# Substitutions in a minibinder against a DUF2203 protein

The target was a DUF2203 domain-containing protein from unclassified Candidatus Peregrinibacteria, possibly a single domain of it.

Target sequence: MGKTFTLEEANRSLVFVAPVVKEIQTLWMELMTFKVNPTAEEFERYSRERTVREKLDRLKVCNGELAQVGCMLRDPIEGIVDFPSVHQEQEVFLCWRMGEEQADFWHPVEEGYDAHRVMV

Starting binder, 77 residues: MVDFKKILKNLKDLLIEFFRQNPDFSDDPEEALKEFYKFLEKKGLIKSDKEFTKEEKKTIFAIQRFLQEIFLIFKPN

Predicted structure:
Amino acid sequence: MGKTFTLEEANRSLVFVAPVVKEIQTLWMELMTFKVNPTAEEFERYSRERTVREKLDRLKVCNGELAQVGCMLRDPIEGIVDFPSVHQEQEVFLCWRMGEEQADFWHPVEEGYDAHRVMV
Amino acid sequence: MVDFKKILKNLKDLLIEFFRQNPDFSDDPEEALKEFYKFLEKKGLIKSDKEFTKEEKKTIFAIQRFLQEIFLIFKPN
Repeated sequence: MGKTFTLEEANRSLVFVAPVVKEIQTLWMELMTFKVNPTAEEFERYSRERTVREKLDRLKVCNGELAQVGCMLRDPIEGIVDFPSVHQEQEVFLCWRMGEEQADFWHPVEEGYDAHRVMV
Repeated sequence: MVDFKKILKNLKDLLIEFFRQNPDFSDDPEEALKEFYKFLEKKGLIKSDKEFTKEEKKTIFAIQRFLQEIFLIFKPN
């Protein structure tokens, strides 16, 4: 259904994708760390701070860069990315997590026989 | 009963849990926000039958605008 990746294509893209995901991880943690017990006025001020606005804009740019590659960020904390792919004529996702050297195959749970990731 | 302190303290984890459980959340930020509130109700963090104080309503409004921007950023194409 749109762009699909071979395993080699997904893994080659990690040279670009991994730094982008790392930046997203950093931005997410910075944006979501709030003062304990803010008032409504304090939160409104926070949400309008120039630095917060710049980080939101940067996060939007980073997510757009992943979309340009054709992959999907699933978890900005763990840095989990899915690449659309085809295995044995079935649509699957190749999943990569920050810190792993390469992506692996897996099948959607709904088509669901085996949740472990295996290079085939 | 609304516990805004607990929601804000755990917001980053609550959002990730929401995205994981609702990967096809609406691309309309107002609808996505309604889905997020239902998720919070299921976790016992808000109750739909309790009136909010004036101060709670202000805080809800502030949080909603921020959340709508996050939902727009993380909605895949």

All structures and binding outcomes here were computed, and none was measured.

## I70->V

The I70->V design was predicted to bind more weakly than the starting binder, which remained the current lead. On binder helix 3, I70 had lain against target W28 and M32. Valine, one methyl group smaller, kept only W28, suggesting that this hydrophobic patch needed isoleucine's extra reach.

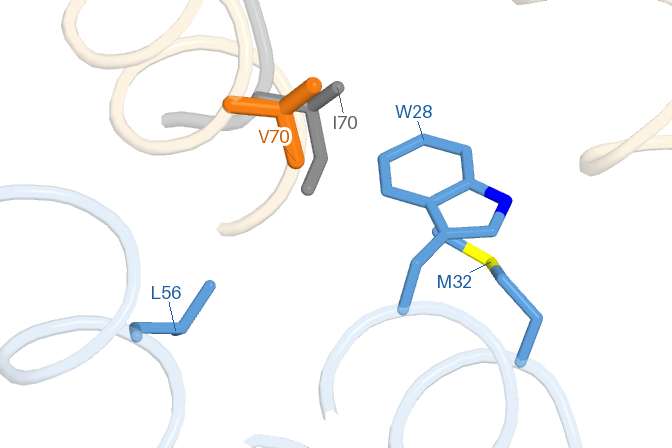
I70->V beside target W28, M32 and L56, with the old side chain gray, the new one orange and target residues blue. Only one of the repeated predictions is pictured each time, with dashes for its possible hydrogen bonds; the text counts only contacts that most of the models share.

## K5->N + I16->K + F74->W

Together, K5->N + I16->K + F74->W hindered predicted binding. On binder helix 1, N5 lost the contact with target N37, while K16 gave up target W28 and P76 and formed a salt bridge with E78. The bulkier binder W74 left target W28 and L59 for R74 and D75, keeping P76. The new charge pair probably did not repay the lost hydrophobic packing.

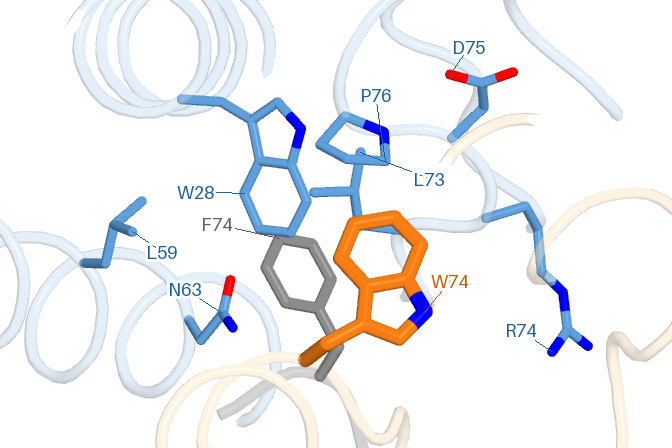
F74->W among target W28, L59, R74, D75 and P76.

## L8->V + K12->M + A62->K

With L8->V + K12->M + A62->K, modeled engagement was roughly preserved, and the current lead stayed. In a shifted pose, binder V8 added target A40 and F43, and M12 exchanged target M29 for L31. Binder K62 left target F43 but formed a salt bridge with E41. Binder L15 and F66 both lost target M32, so gains and losses may have canceled.

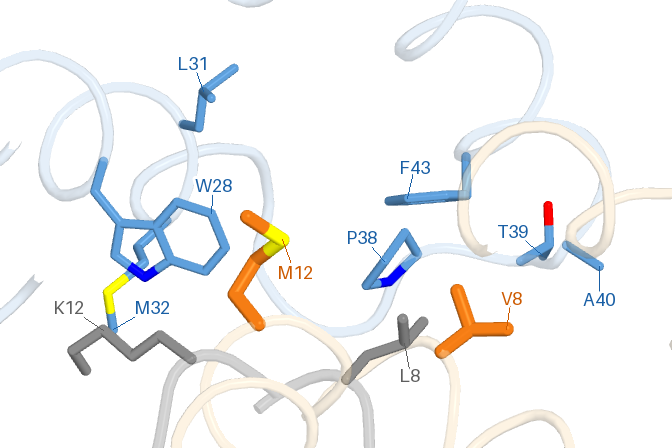
K12->M and L8->V with target W28, L31, M32, P38 and F43.

## K5->R + I16->L + K58->L

The K5->R + I16->L + K58->L design was expected to bind less well. Binder R5 only grazed target N37, and position 58 remained marginal beside target A40. Binder L16 kept target I77 but lost W28 and P76, perhaps because leucine branches farther from the backbone. Binder R65 also came near target R48, a potentially repulsive pairing.

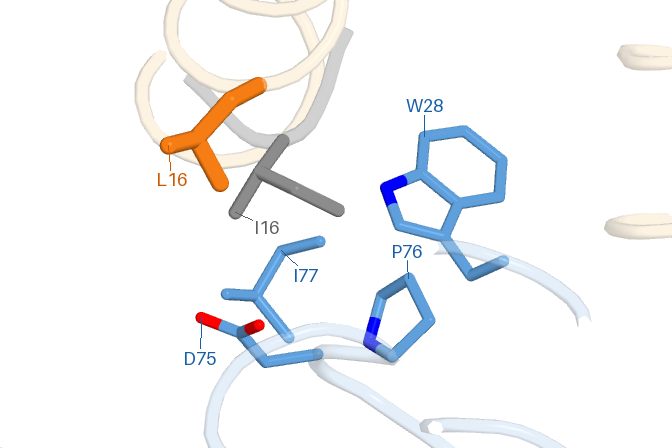
I16->L near target W28, P76 and I77.

## I63->L

When I63->L was modeled, the complex was essentially unaffected, and the current lead kept its isoleucine. Both side chains rested against target F43, whose flat ring apparently accepted either branching pattern.

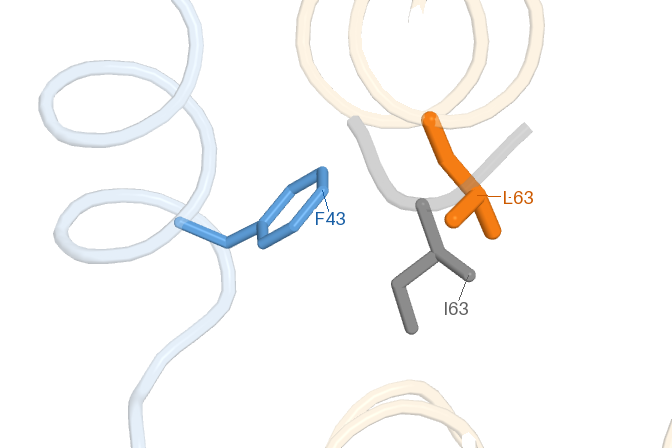
I63->L beside target F43.

## K58->L + A62->L + F66->Y

Following K58->L + A62->L + F66->Y, predicted binding was much weaker, with no reliable placement on the target. Binder K58 had been peripheral, but A62 had sat against target F43 and E44, and F66 among M32, F34, F43 and L56. Added bulk at 62 or a hydroxyl in those nonpolar surroundings could each have been responsible.

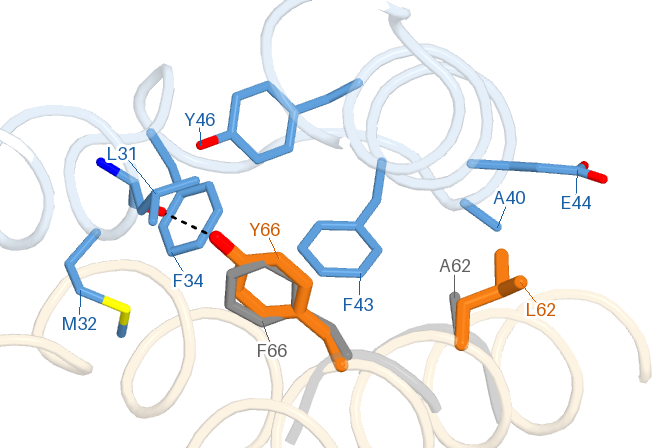
F66->Y and A62->L with target M32, F34, F43 and E44.

## F66->A + I73->L + F74->L

The F66->A + I73->L + F74->L design was a far weaker binder than the current lead in the prediction, and its pose was uncertain. Besides cutting binder F66 back to a methyl group, it reshaped I73, which had covered target L56, L59 and K60. It also removed the F74 ring from target W28, L59 and P76. Helix 3 probably lost too much fitted hydrophobic surface at once.

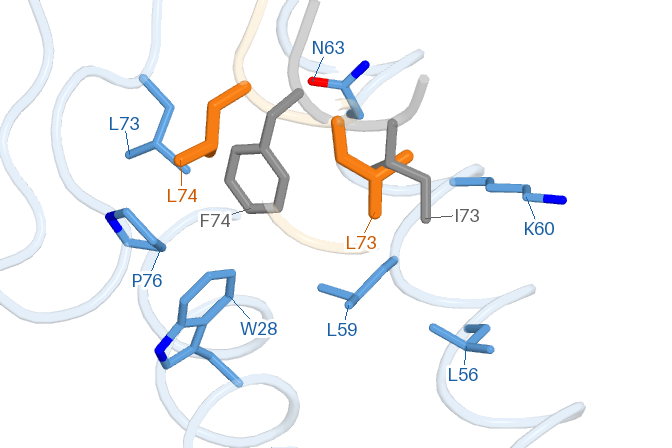
I73->L and F74->L with target W28, L56, L59, K60 and P76.

## K58->W + T59->F + I73->R

For this binder, K58->W + T59->F + I73->R greatly hindered computed binding and left no dependable complex. Large rings replaced binder K58 and T59 near target A40, while arginine put a positive charge where I73 had met target L56, L59 and K60. Crowding and repulsion from that lysine were both plausible.

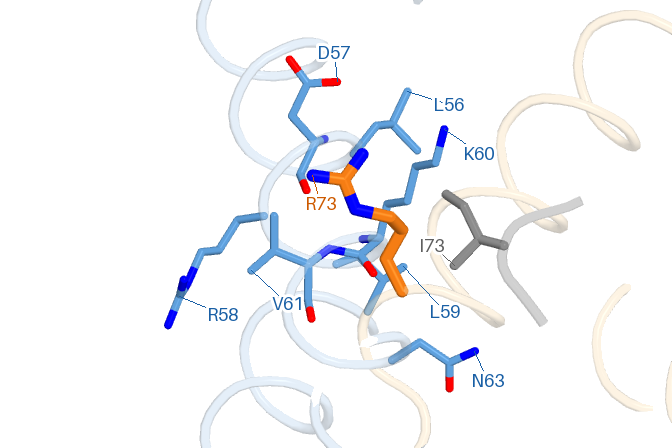
I73->R laid onto the earlier design's pose, near target L56, L59, K60 and N63.

## I16->K + F66->V + I73->W

On taking I16->K + F66->V + I73->W, the binder was predicted to engage far less well, with no trustworthy pose. Binder position 16 became charged beside target W28, P76 and I77, position 66 shrank, and position 73 grew against target L56 and L59. With several hydrophobic contacts altered, the cause could not be isolated.

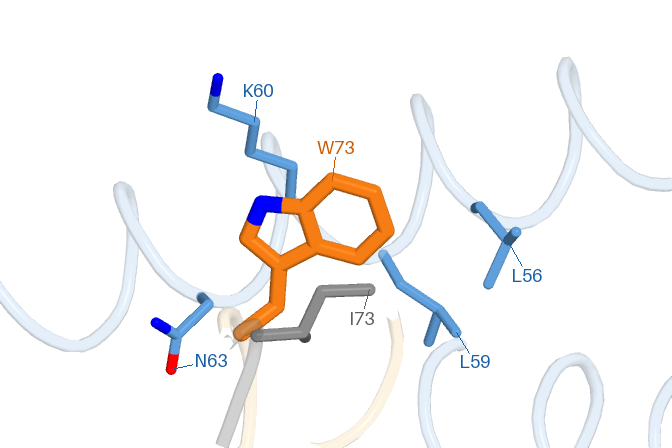
I73->W with target L56, L59, K60 and N63.

## K12->Q

The K12->Q design bound about equally in the model and was not carried forward. Binder K12 had lain along target W28, M29 and M32. Glutamine lost M29, gained I77 and hydrogen-bonded to W28, so the positive charge seemed dispensable in this pose.

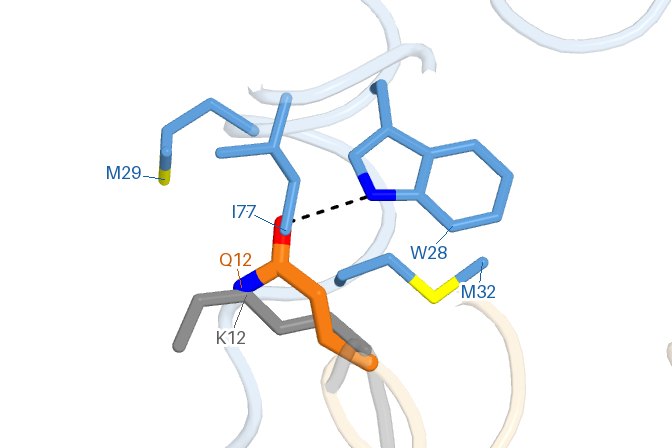
K12->Q near target W28, M29, M32 and I77.

## E69->Y

Modeling E69->Y destabilized the complex. Binder E69 had formed a salt bridge with target R53, whereas tyrosine found no lasting partner. Binder A62 also lost target F43, and binder R65 approached the similarly charged target R48. An acid probably suited this basic stretch of the target better than a neutral ring.

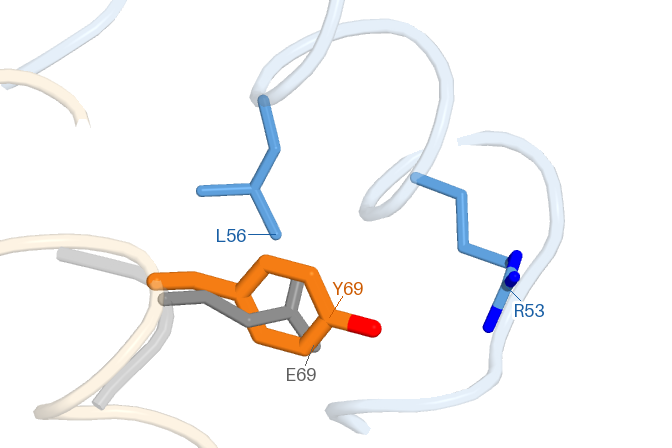
E69->Y near target R53 and L56.

## L11->W + K12->Y + I73->Y

After L11->W + K12->Y + I73->Y, the binder was expected to bind more weakly. Binder W11 lost target F34, and Y12 retained only M32. Binder Y73 kept target K60 and the backbone hydrogen bond to N63 but left L56 and L59. The larger rings thus touched less of the target, suggesting that they fitted its surface poorly.

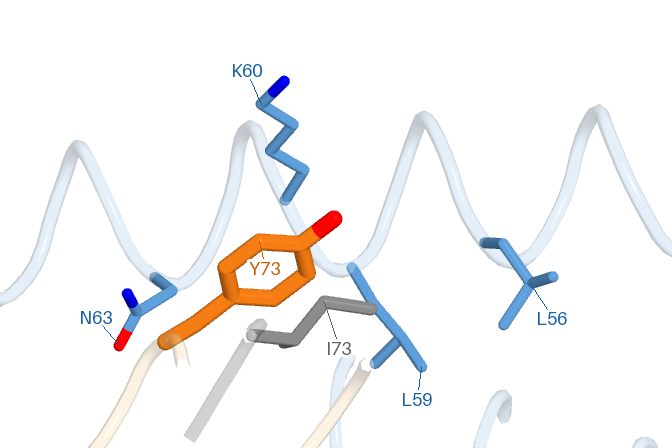
I73->Y with target L56, L59, K60 and N63.

## K12->E + L15->R + A62->P

The K12->E + L15->R + A62->P design was predicted to be far weaker than the current lead, and could not be placed reliably. Binder K12 and L15 had both covered target W28 and M32, a poor setting for a short acid or an arginine in place of leucine. Proline, which lacks a backbone amide hydrogen, may also have distorted helix 3.

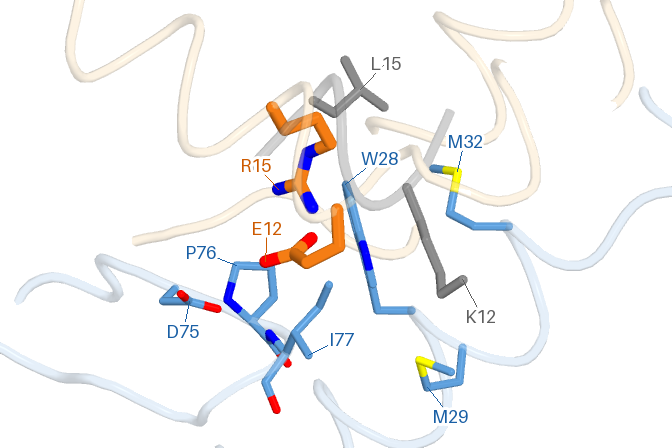
K12->E and L15->R laid onto the earlier design's pose, near target W28, M29 and M32.

## F66->L

By itself, F66->L greatly helped predicted binding, and this design became the current lead. Binder F66 had touched target M32, F34, F43 and L56, whereas leucine sat against F43 and Y46 in a shifted pose. Binder L67 took over target M32, and binder K12 now lay against F34 and hydrogen-bonded to the M32 backbone. Although binder L11 lost target F34 and L15 lost W28, the gain plausibly came from this reseating more than from leucine's own contacts.

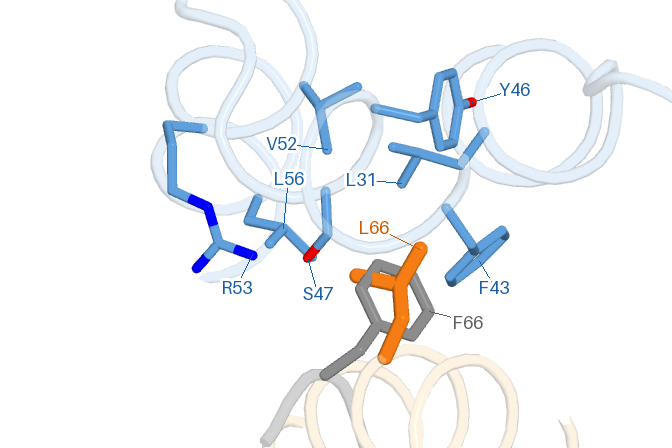
F66->L among target L31, F43, Y46, V52 and L56.

## K9->S + L66->F + I73->V

With K9->S + L66->F + I73->V, modeled engagement was severely impaired relative to the new lead. Binder position 9 still only brushed target N37. The pose moved, the restored F66 met target M32, F43 and S47, and binder K12 lost both F34 and its hydrogen bond to M32. Binder V73 kept its backbone hydrogen bond to target N63 but no longer packed against it. Losing the new seating may have mattered more than any single side chain.

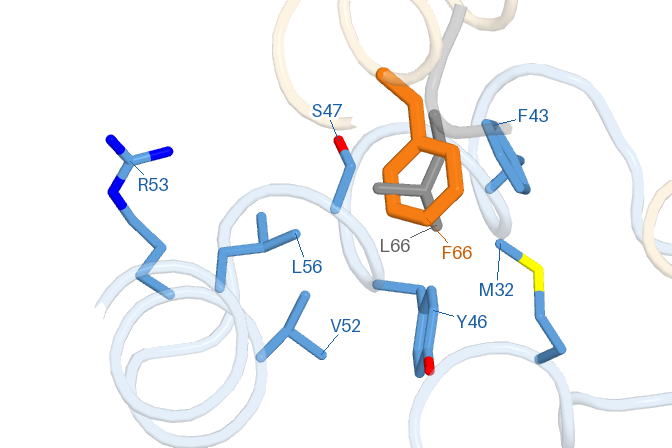
L66->F with target M32, F43, Y46 and S47.

## R20->F + T59->Y + E69->D

The R20->F + T59->Y + E69->D design bound less well in the prediction. Binder F20 gave up arginine's salt bridge with target D75 and lay against G112 and D114. Binder Y59 hydrogen-bonded to the backbone of target P38 instead of A40, while D69 kept the salt bridge with target R53. The pose shifted, again costing binder K12 its hold on target M32 and F34, which together with the lost charge pair may explain the decline.

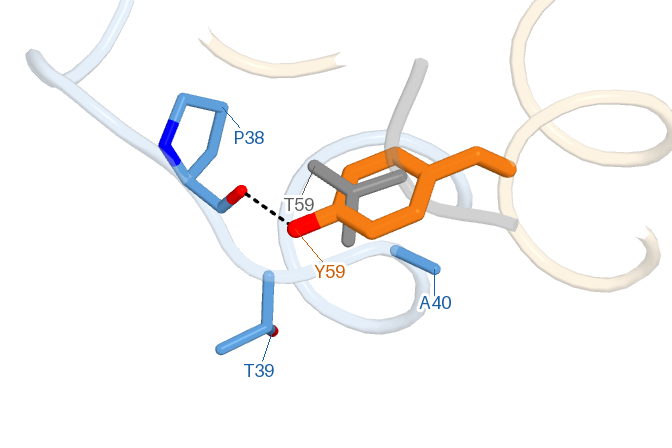
T59->Y beside target P38, T39 and A40.

## I63->M + I70->E + I73->W

When I63->M + I70->E + I73->W was modeled, the complex was badly destabilized and had no well-defined arrangement. Methionine at least kept binder position 63 nonpolar beside target F43. Glutamate, however, introduced a charge where binder I70 had met target W28, L31 and L56, and tryptophan added bulk by target L59 and K60. Either could have disrupted the fit.

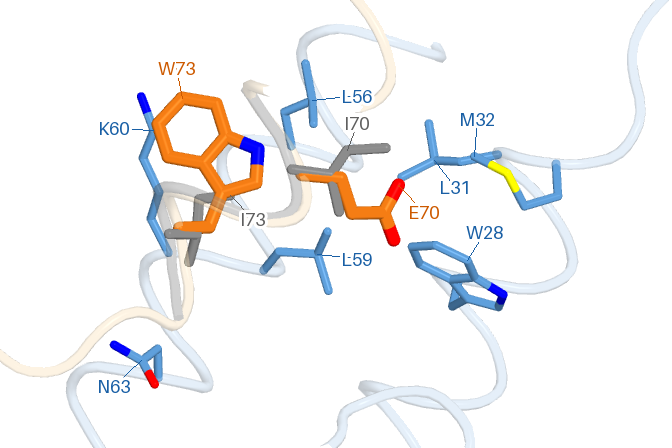
I73->W and I70->E laid onto the earlier design's pose, near target W28, L31, L56, L59 and K60.

## A62->F

Following A62->F, the binder was predicted to bind much more weakly. Binder A62 had touched target F43; phenylalanine kept that contact and added E44, but the pose shifted. The contacts alone did not explain the drop, though a rigid ring may have wedged the surfaces apart where a flexible lysine had earlier been accommodated.

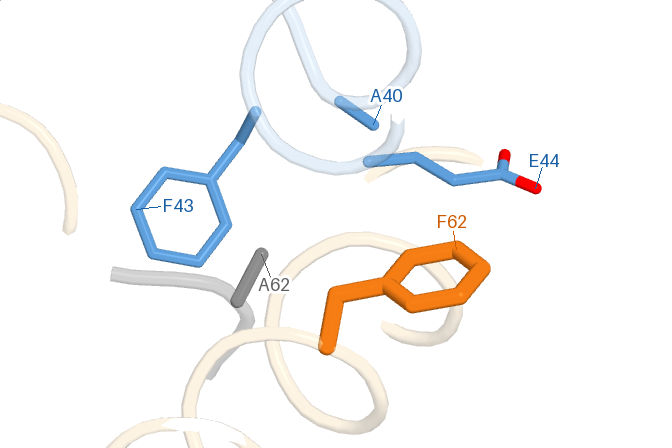
A62->F with target A40, F43 and E44.

## E51->D + L66->F + L67->F

The E51->D + L66->F + L67->F design was a stronger predicted binder than the current lead and replaced it. Binder position 51, in a loop, made no persistent contact before or after. Binder F66 kept leucine's target F43 and Y46 and added L31, S47 and V52, while F67 extended from target M32 to F34. Binder K12 kept its hydrogen bond.

Phenylalanine at 66 was therefore not unfavorable in itself. The larger neighbor at 67 may have occupied M32 and F34 and steered that ring toward Y46, although the substitutions were not tested separately.

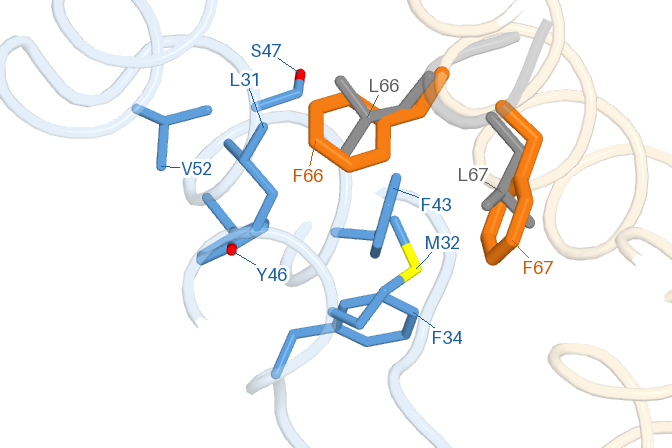
L66->F and L67->F with target L31, M32, F34, F43, Y46 and V52.

## What the predictions favor

That last design was the best overall, with a confidently modeled interface and far better predicted binding than the start. It differed from the starting binder only by E51->D + L67->F.

Final binder: MVDFKKILKNLKDLLIEFFRQNPDFSDDPEEALKEFYKFLEKKGLIKSDKDFTKEEKKTIFAIQRFFQEIFLIFKPN

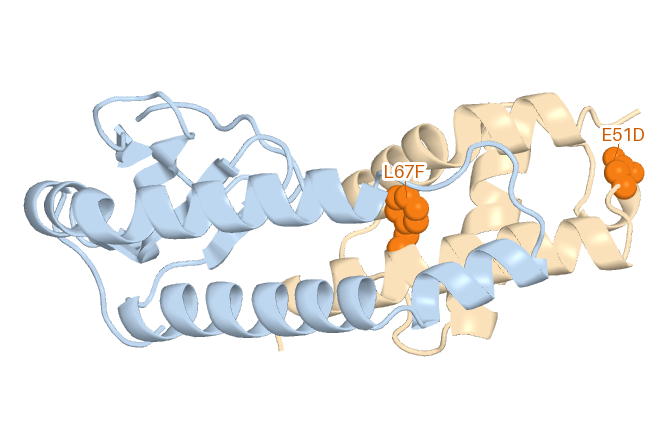
The final complex, with the target pale blue, the binder pale orange and side chains that differ from the start as orange spheres.

The predictions favored a closely fitted hydrophobic face on binder helix 3. Binder F66 and F67 worked as a pair across target L31, M32, F34, F43 and Y46, while leucine at 66 did better than phenylalanine beside L67. Position 63 accepted isoleucine or leucine against target F43. Isoleucine was preferred to valine at 70, over target W28 and L56. Binder I73 and F74 covered the region around target L59, N63 and P76, and I16 on helix 1 met W28 and I77. Every design altering one of these last positions fared worse, though always with other substitutions present.

Around this core, the models favored an acid at binder 69 for target R53. The best design also had binder R20 paired with target D75, and K12 and T59 hydrogen-bonded to the backbones of target M32 and A40. The predictions argued most directly against a bulky ring at binder 62, shortening I70 and replacing the acid at 69 with tyrosine. Less certainly, they disfavored charges on the hydrophobic face, large aromatics at 73 and proline within helix 3.